The starting design is an antibody Fv modelled against an isomerase from Candidatus Berkelbacteria, or possibly one domain of it. All structures and binding effects described here come from computation, and none has been measured in an experiment.

Target sequence: MTVFESHKKEPWFSLIGSRQKSIEGRLRKGKYAKIKPGDYILVYSPGEKDCLKVKVLAVRYYDSFKDMLEREKLTRILPGVKNIETGIETYNKIYSREDEKNFGVAAIEIELLG

Starting design: VH: QVQLQQSGPELVKPGVSVKISCKASGYNFTMRLMYWVKQRPGQGLEWIGWIEPDLGITKYNEKFKGKATLTADTSSSTASMQLSSLTSEDSAVYFCARGRSFAIAYWGQGTSVTVSS VL: DIVLTQSPASLAVSLGQRATISCRASESLYYDGVNYLNWYQQKPGQPPKLLIYRASNLRSGIPARFSGSGSRTDFTLTINPVEADDVATYYCQQNLEYPYTFGSGTKLEIK

Residues are numbered sequentially along each chain, without a standard antibody scheme. The heavy chain makes most of the contact. Its CDR-H1 lies against the target's strand residues Glu5, Leu42 and Tyr44 and reaches Glu48 in a loop. CDR-H2 covers the target's N-terminus and Tyr40, with heavy-chain Glu52 and Asp54 forming salt bridges to target Lys53. CDR-H3 meets target His7, Gly47 and Glu48, while light-chain Tyr31 touches target Lys29. The best design at any point is called the template, and each trial is built on it and compared with it.

## Trial 1: heavy-chain 55

Q: What does heavy-chain L55Q do in CDR-H2?

A: It is predicted to weaken binding. Leu55 rests against target Tyr40 and Lys53. Glutamine keeps the Tyr40 contact and adds a hydrogen bond there, but leaves Lys53. The polar bond may be a poor trade for leucine's nonpolar fit, and the template stays.

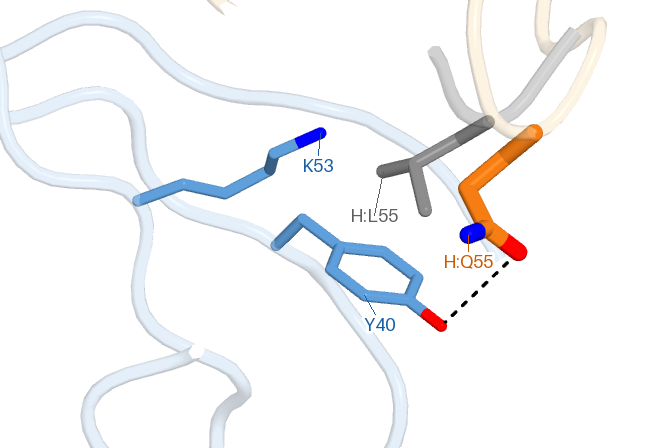
Heavy-chain L55Q beside target Tyr40 and Lys53, with the old side chain gray, the new one orange and target residues blue. Throughout, dashed lines are the polar contacts of just the one model drawn; the description keeps to bonds found in a majority of the models.

## Trial 2: heavy-chain 32 and 101

Q: How does heavy-chain R32H in CDR-H1 fare together with heavy-chain S101L in CDR-H3?

A: The pair is predicted to be tolerated, with no clear gain. His32 still lies against target Tyr44 but gives up arginine's salt bridge and hydrogen bond to Glu48. Leu101 keeps the backbone hydrogen bond to Glu48 and adds packing on it and Gly47. The effects may cancel, or each may be small. Neither change is kept.

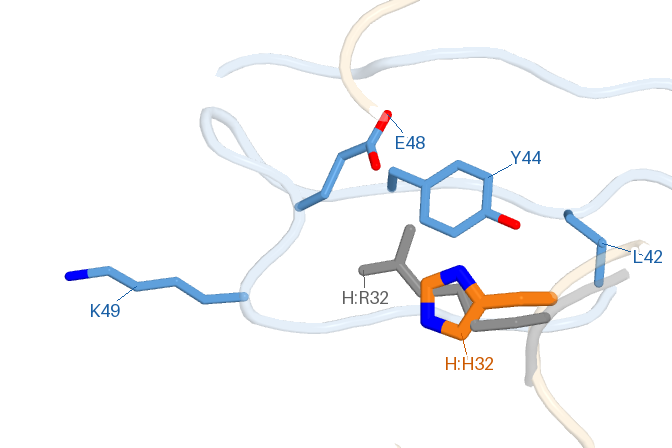
Heavy-chain R32H with target Leu42, Tyr44, Glu48 and Lys49.

## Trial 3: heavy-chain 101

Q: What about heavy-chain S101V by itself?

A: Predicted binding is essentially unchanged. Valine preserves the backbone hydrogen bond to target Glu48 and nestles against Glu5, Ser6, His7, Tyr44 and Glu48, while heavy-chain Arg100 gains a salt bridge to Glu48. Why the added contacts bring no benefit is unclear. Ser101 remains.

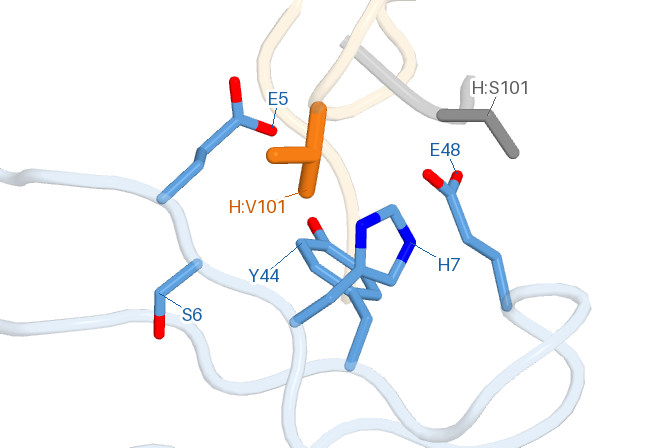
Heavy-chain S101V near target Glu5, His7, Tyr44 and Glu48, with the old binder overlaid on the new pose.

## Trial 4: heavy-chain 55 and 102

Q: What follows from heavy-chain L55Y combined with heavy-chain F102L in CDR-H3?

A: This design is predicted to bind far worse. Tyr55 retains target Tyr40 and Lys53 and extends to Leu113. Leu102 touches target His7, as phenylalanine does, and also Glu5. These contacts do not explain the drop, and neither change can be singled out. Both are discarded.

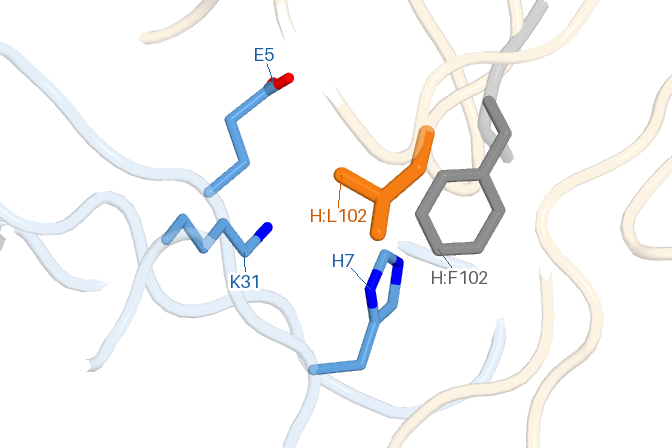
Heavy-chain F102L with target Glu5, His7 and Lys31.

## Trial 5: heavy-chain 33

Q: What is the effect of heavy-chain L33R in CDR-H1?

A: The change is predicted to destabilize the complex. Leu33 sits against target Glu5 and Leu42. Arginine forms a salt bridge with Glu5 but loses Leu42, and heavy-chain Phe102 comes away from target His7. The charge pair apparently cannot replace a hydrophobic fit, so leucine stays.

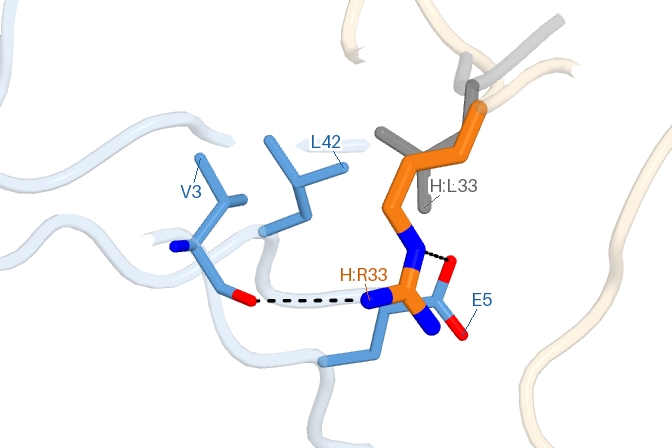
Heavy-chain L33R with target Val3, Glu5 and Leu42.

## Trial 6: heavy-chain 33

Q: And heavy-chain L33Q, which is polar but uncharged?

A: Weaker binding is predicted here too. Glutamine touches target Glu5 and Leu42, just as leucine does. Heavy-chain Met31 gains contact with target Asp50, while heavy-chain Glu52 loses Val3. An amide may be costly to shield from water beside target Leu42, which would fit the arginine result. The template is unchanged.

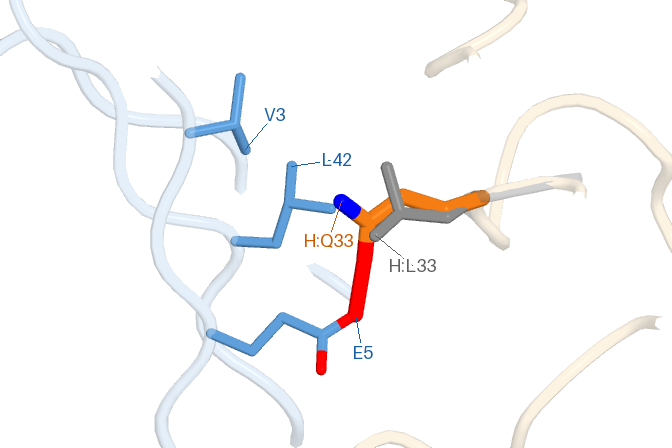
Heavy-chain L33Q with target Val3, Glu5 and Leu42.

## Trial 7: heavy-chain 33 and light-chain 31

Q: What happens with heavy-chain L33W plus light-chain Y31R in CDR-L1?

A: Together they are predicted to be severely damaging. The changes remove the leucine on target Glu5 and Leu42 and the tyrosine on Lys29, and the complex can no longer be modelled with confidence. Tryptophan could be too bulky, or arginine repelled by nearby target lysines, but without a reliable pose these are guesses. Neither is kept.

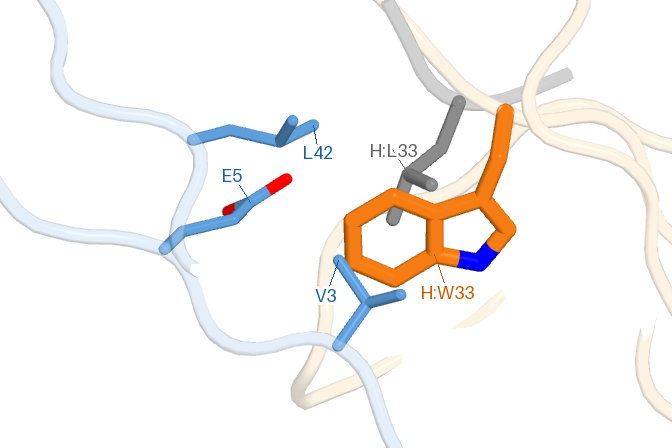
Heavy-chain L33W with target Val3, Glu5 and Leu42.

## Trial 8: heavy-chain 100 and light-chain 32

Q: How does the design respond to heavy-chain R100G in CDR-H3 and light-chain D32E in CDR-L1?

A: The pair is predicted to strengthen binding. Arg100's hydrogen bond to the backbone of target Gly47 gives way to one from the Gly100 backbone to Glu5. Heavy-chain Ser101 now meets target Tyr44, and the backbone of heavy-chain Phe102 bonds to Glu48, suggesting that glycine lets the loop resettle.

Light-chain Asp32 has no steady contact, whereas the longer glutamate forms a salt bridge with target Arg26 and a hydrogen bond with Tyr95. Either change could supply the gain, and both enter the template.

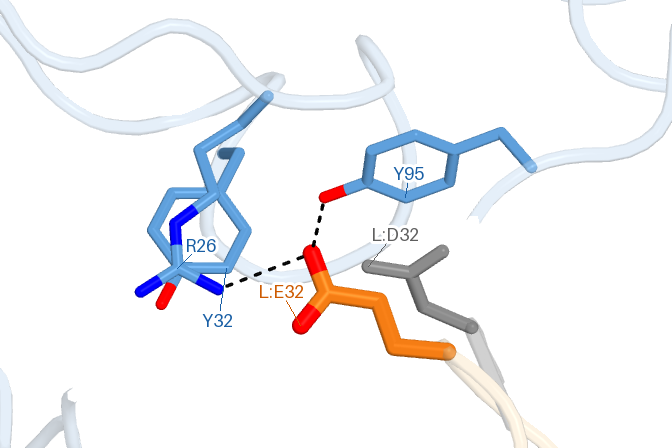
Light-chain D32E with target Arg26, Tyr32 and Tyr95, the old binder overlaid on the new pose.

## Trial 9: heavy-chain 32 and 102

Q: What comes of heavy-chain R32F with heavy-chain F102D?

A: They are predicted to stabilize the complex. In this template Arg32 has no salt bridge, only contact with target Tyr44 and a hydrogen bond to the Glu48 backbone. Phenylalanine packs against both residues, and its ring plausibly suits the neighboring tyrosine. Asp102 keeps the backbone bond to Glu48 but loses Phe102's packing on Gly47 and Glu48, and brings like charges together.

The backbone of heavy-chain Met31 also bonds to target Tyr44, and heavy-chain Tyr35 and Ser101 gain packing on Glu5 and His7, respectively. Both changes are carried forward, though their separate worth is unknown.

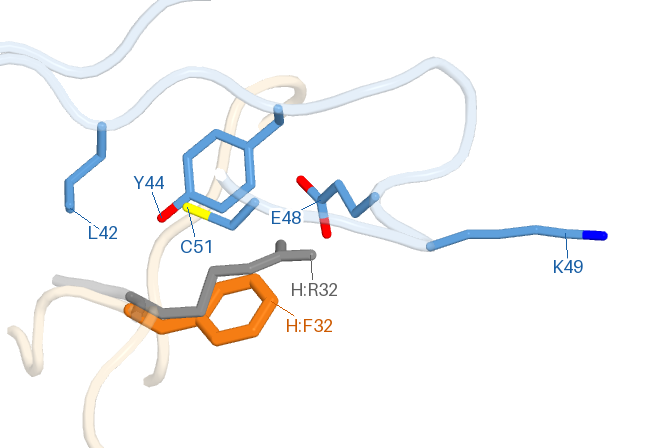
Heavy-chain R32F among target Leu42, Tyr44, Glu48 and Cys51.

## Trial 10: heavy-chain 35 and 57

Q: What do heavy-chain Y35D in CDR-H1 and heavy-chain I57V in CDR-H2 do?

A: The result is predicted to bind worse. Val57 keeps isoleucine's contacts with target Met1, Thr2, Val3 and Tyr40. Asp35, short and negative like a stub of the glutamate it faces, loses tyrosine's hydrogen bond and packing with target Glu5. Heavy-chain Arg98 and Asp102 also lose their bonds to target Glu48. Y35D looks the likelier cause, but is not tested alone. The template stands.

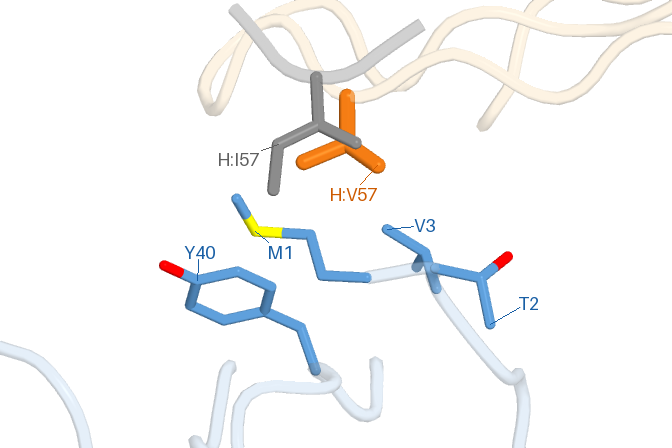
Heavy-chain I57V with target Met1, Thr2, Val3 and Tyr40.

## Trial 11: light-chain 98

Q: What does light-chain Y98Q do in CDR-L3?

A: It is predicted to be advantageous. Tyrosine only grazes target Val3, and glutamine only grazes Val3 and Glu5, so direct contact explains little. Elsewhere, light-chain Tyr31 gains packing on target Leu27, light-chain Glu32 on Ile94 and heavy-chain Asp102 on Glu48, although heavy-chain Ser101 loses a hydrogen bond to Glu48. Removing the ring may let neighboring loops sit closer. Gln98 joins the template.

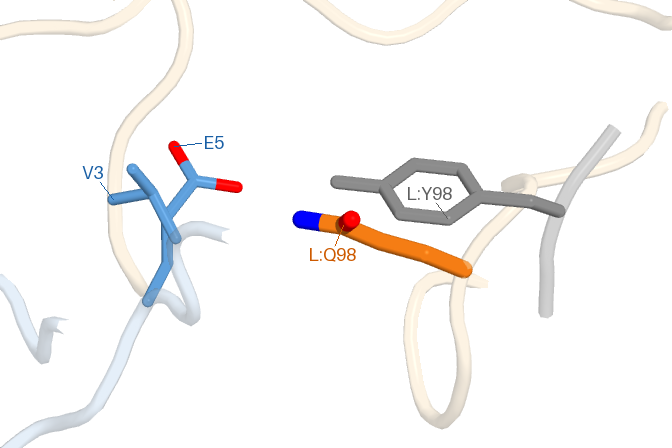
Light-chain Y98Q near target Val3 and Glu5.

## Trial 12: heavy-chain 32 and light-chain 32

Q: How do heavy-chain F32Y and light-chain E32D compare with the template?

A: The prediction is that they are tolerated, leaving binding about level. Tyrosine stays on target Tyr44 and exchanges packing on Glu48 for a hydrogen bond to its backbone. Aspartate retains the salt bridge to target Arg26 and contact with Tyr95, but loses Ile94 and the Tyr95 hydrogen bond. Keeping a ring and a charge pair may be enough. Neither change is adopted.

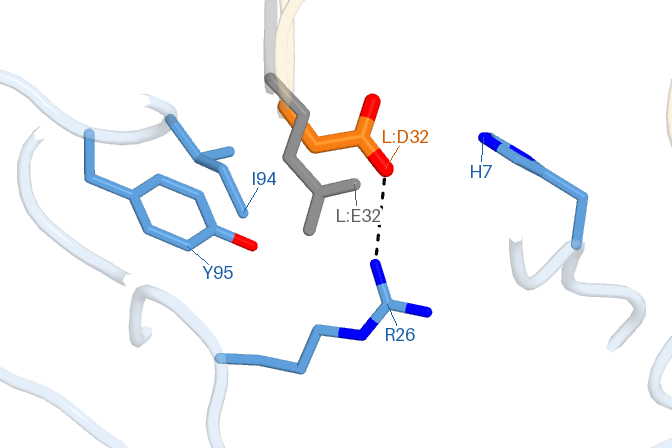
Light-chain E32D with target Arg26, Ile94 and Tyr95.

## Trial 13: heavy-chain 32 and light-chain 31

Q: What is the outcome of heavy-chain F32P with light-chain Y31E?

A: The combination is predicted to weaken binding. Proline merely brushes target Leu42 and Tyr44, and the backbone bonds from heavy-chain Met31 to Tyr44 and Gly100 to Glu5 disappear. Light-chain Tyr31 lies against target Leu27, Lys29, Tyr32 and Tyr95 and bonds to the Leu27 backbone, while glutamate hardly reaches Lys29 and Lys31. Losing either ring could be responsible, and both rings stay.

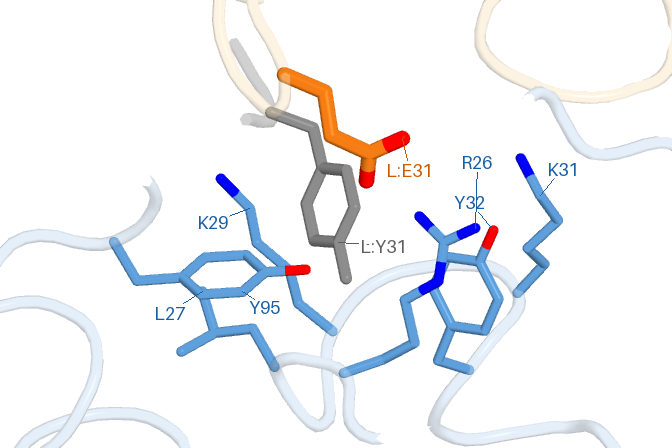
Light-chain Y31E among target Leu27, Lys29, Lys31, Tyr32 and Tyr95.

## Trial 14: heavy-chain 35 and light-chain 97

Q: What about heavy-chain Y35R alongside light-chain E97H in CDR-L3?

A: These changes are predicted to be damaging. Arg35 replaces tyrosine's packing and hydrogen bond on target Glu5 with a salt bridge, and heavy-chain Ser101 loses target Tyr44. His97 gives up glutamate's salt bridge to target Lys34 and scarcely touches it. Either loss may matter, and the template is retained.

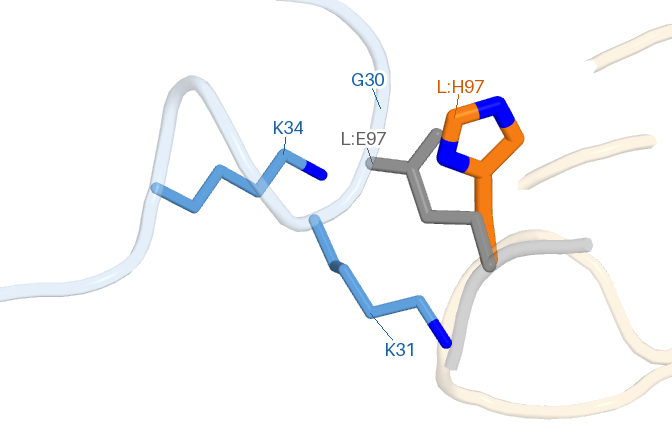
Light-chain E97H with target Gly30, Lys31 and Lys34.

## The final design

The best design is the template from trial 11, carrying heavy-chain R32F, R100G and F102D and light-chain D32E and Y98Q. It is predicted to bind far better than the start, and its interface is modelled with confidence.

Final sequence: VH: QVQLQQSGPELVKPGVSVKISCKASGYNFTMFLMYWVKQRPGQGLEWIGWIEPDLGITKYNEKFKGKATLTADTSSSTASMQLSSLTSEDSAVYFCARGGSDAIAYWGQGTSVTVSS VL: DIVLTQSPASLAVSLGQRATISCRASESLYYEGVNYLNWYQQKPGQPPKLLIYRASNLRSGIPARFSGSGSRTDFTLTINPVEADDVATYYCQQNLEQPYTFGSGTKLEIK

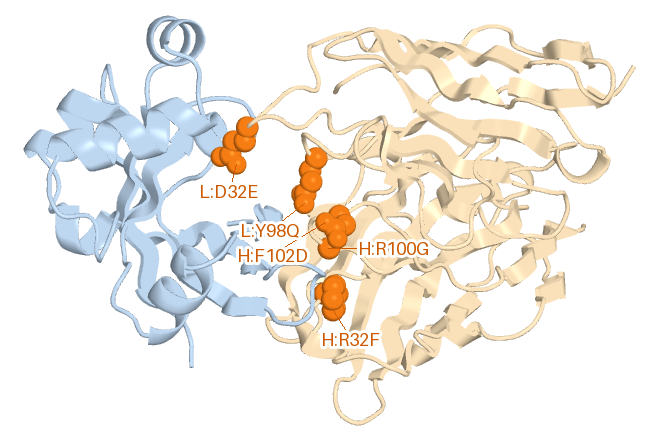
The whole final complex, with the target pale blue, the binder pale orange and side chains that differ from the start as orange spheres.

## What this target wants

The predictions favor nonpolar and aromatic side chains over the target's strands: heavy-chain Leu33 on Val3, Glu5 and Leu42, Leu55 on Tyr40, and a ring at heavy-chain 32 on Tyr44. Heavy-chain Tyr35 appears to suit target Glu5. CDR-H3 contributes backbone hydrogen bonds to target Glu5 and Glu48, with glycine at 100 in the best design and some latitude at 101.

Around this patch, the modelled complex pairs acids with the target's basic residues: heavy-chain Glu52 and Asp54 with Lys53, light-chain Glu32 or Asp32 with Arg26, and light-chain Glu97 with Lys34. It also keeps light-chain Tyr31 beside target Leu27 and Tyr95, and favors glutamine over tyrosine at light-chain 98.

The clearest changes to avoid are arginine or glutamine at heavy-chain 33 and glutamine at heavy-chain 55. Replacing heavy-chain Tyr35 or light-chain Tyr31 with a charged residue, or putting proline at heavy-chain 32, also looks unfavorable, though these appear only in paired changes. Both designs that add an arginine salt bridge to target Glu5 at the expense of packing are predicted to bind worse.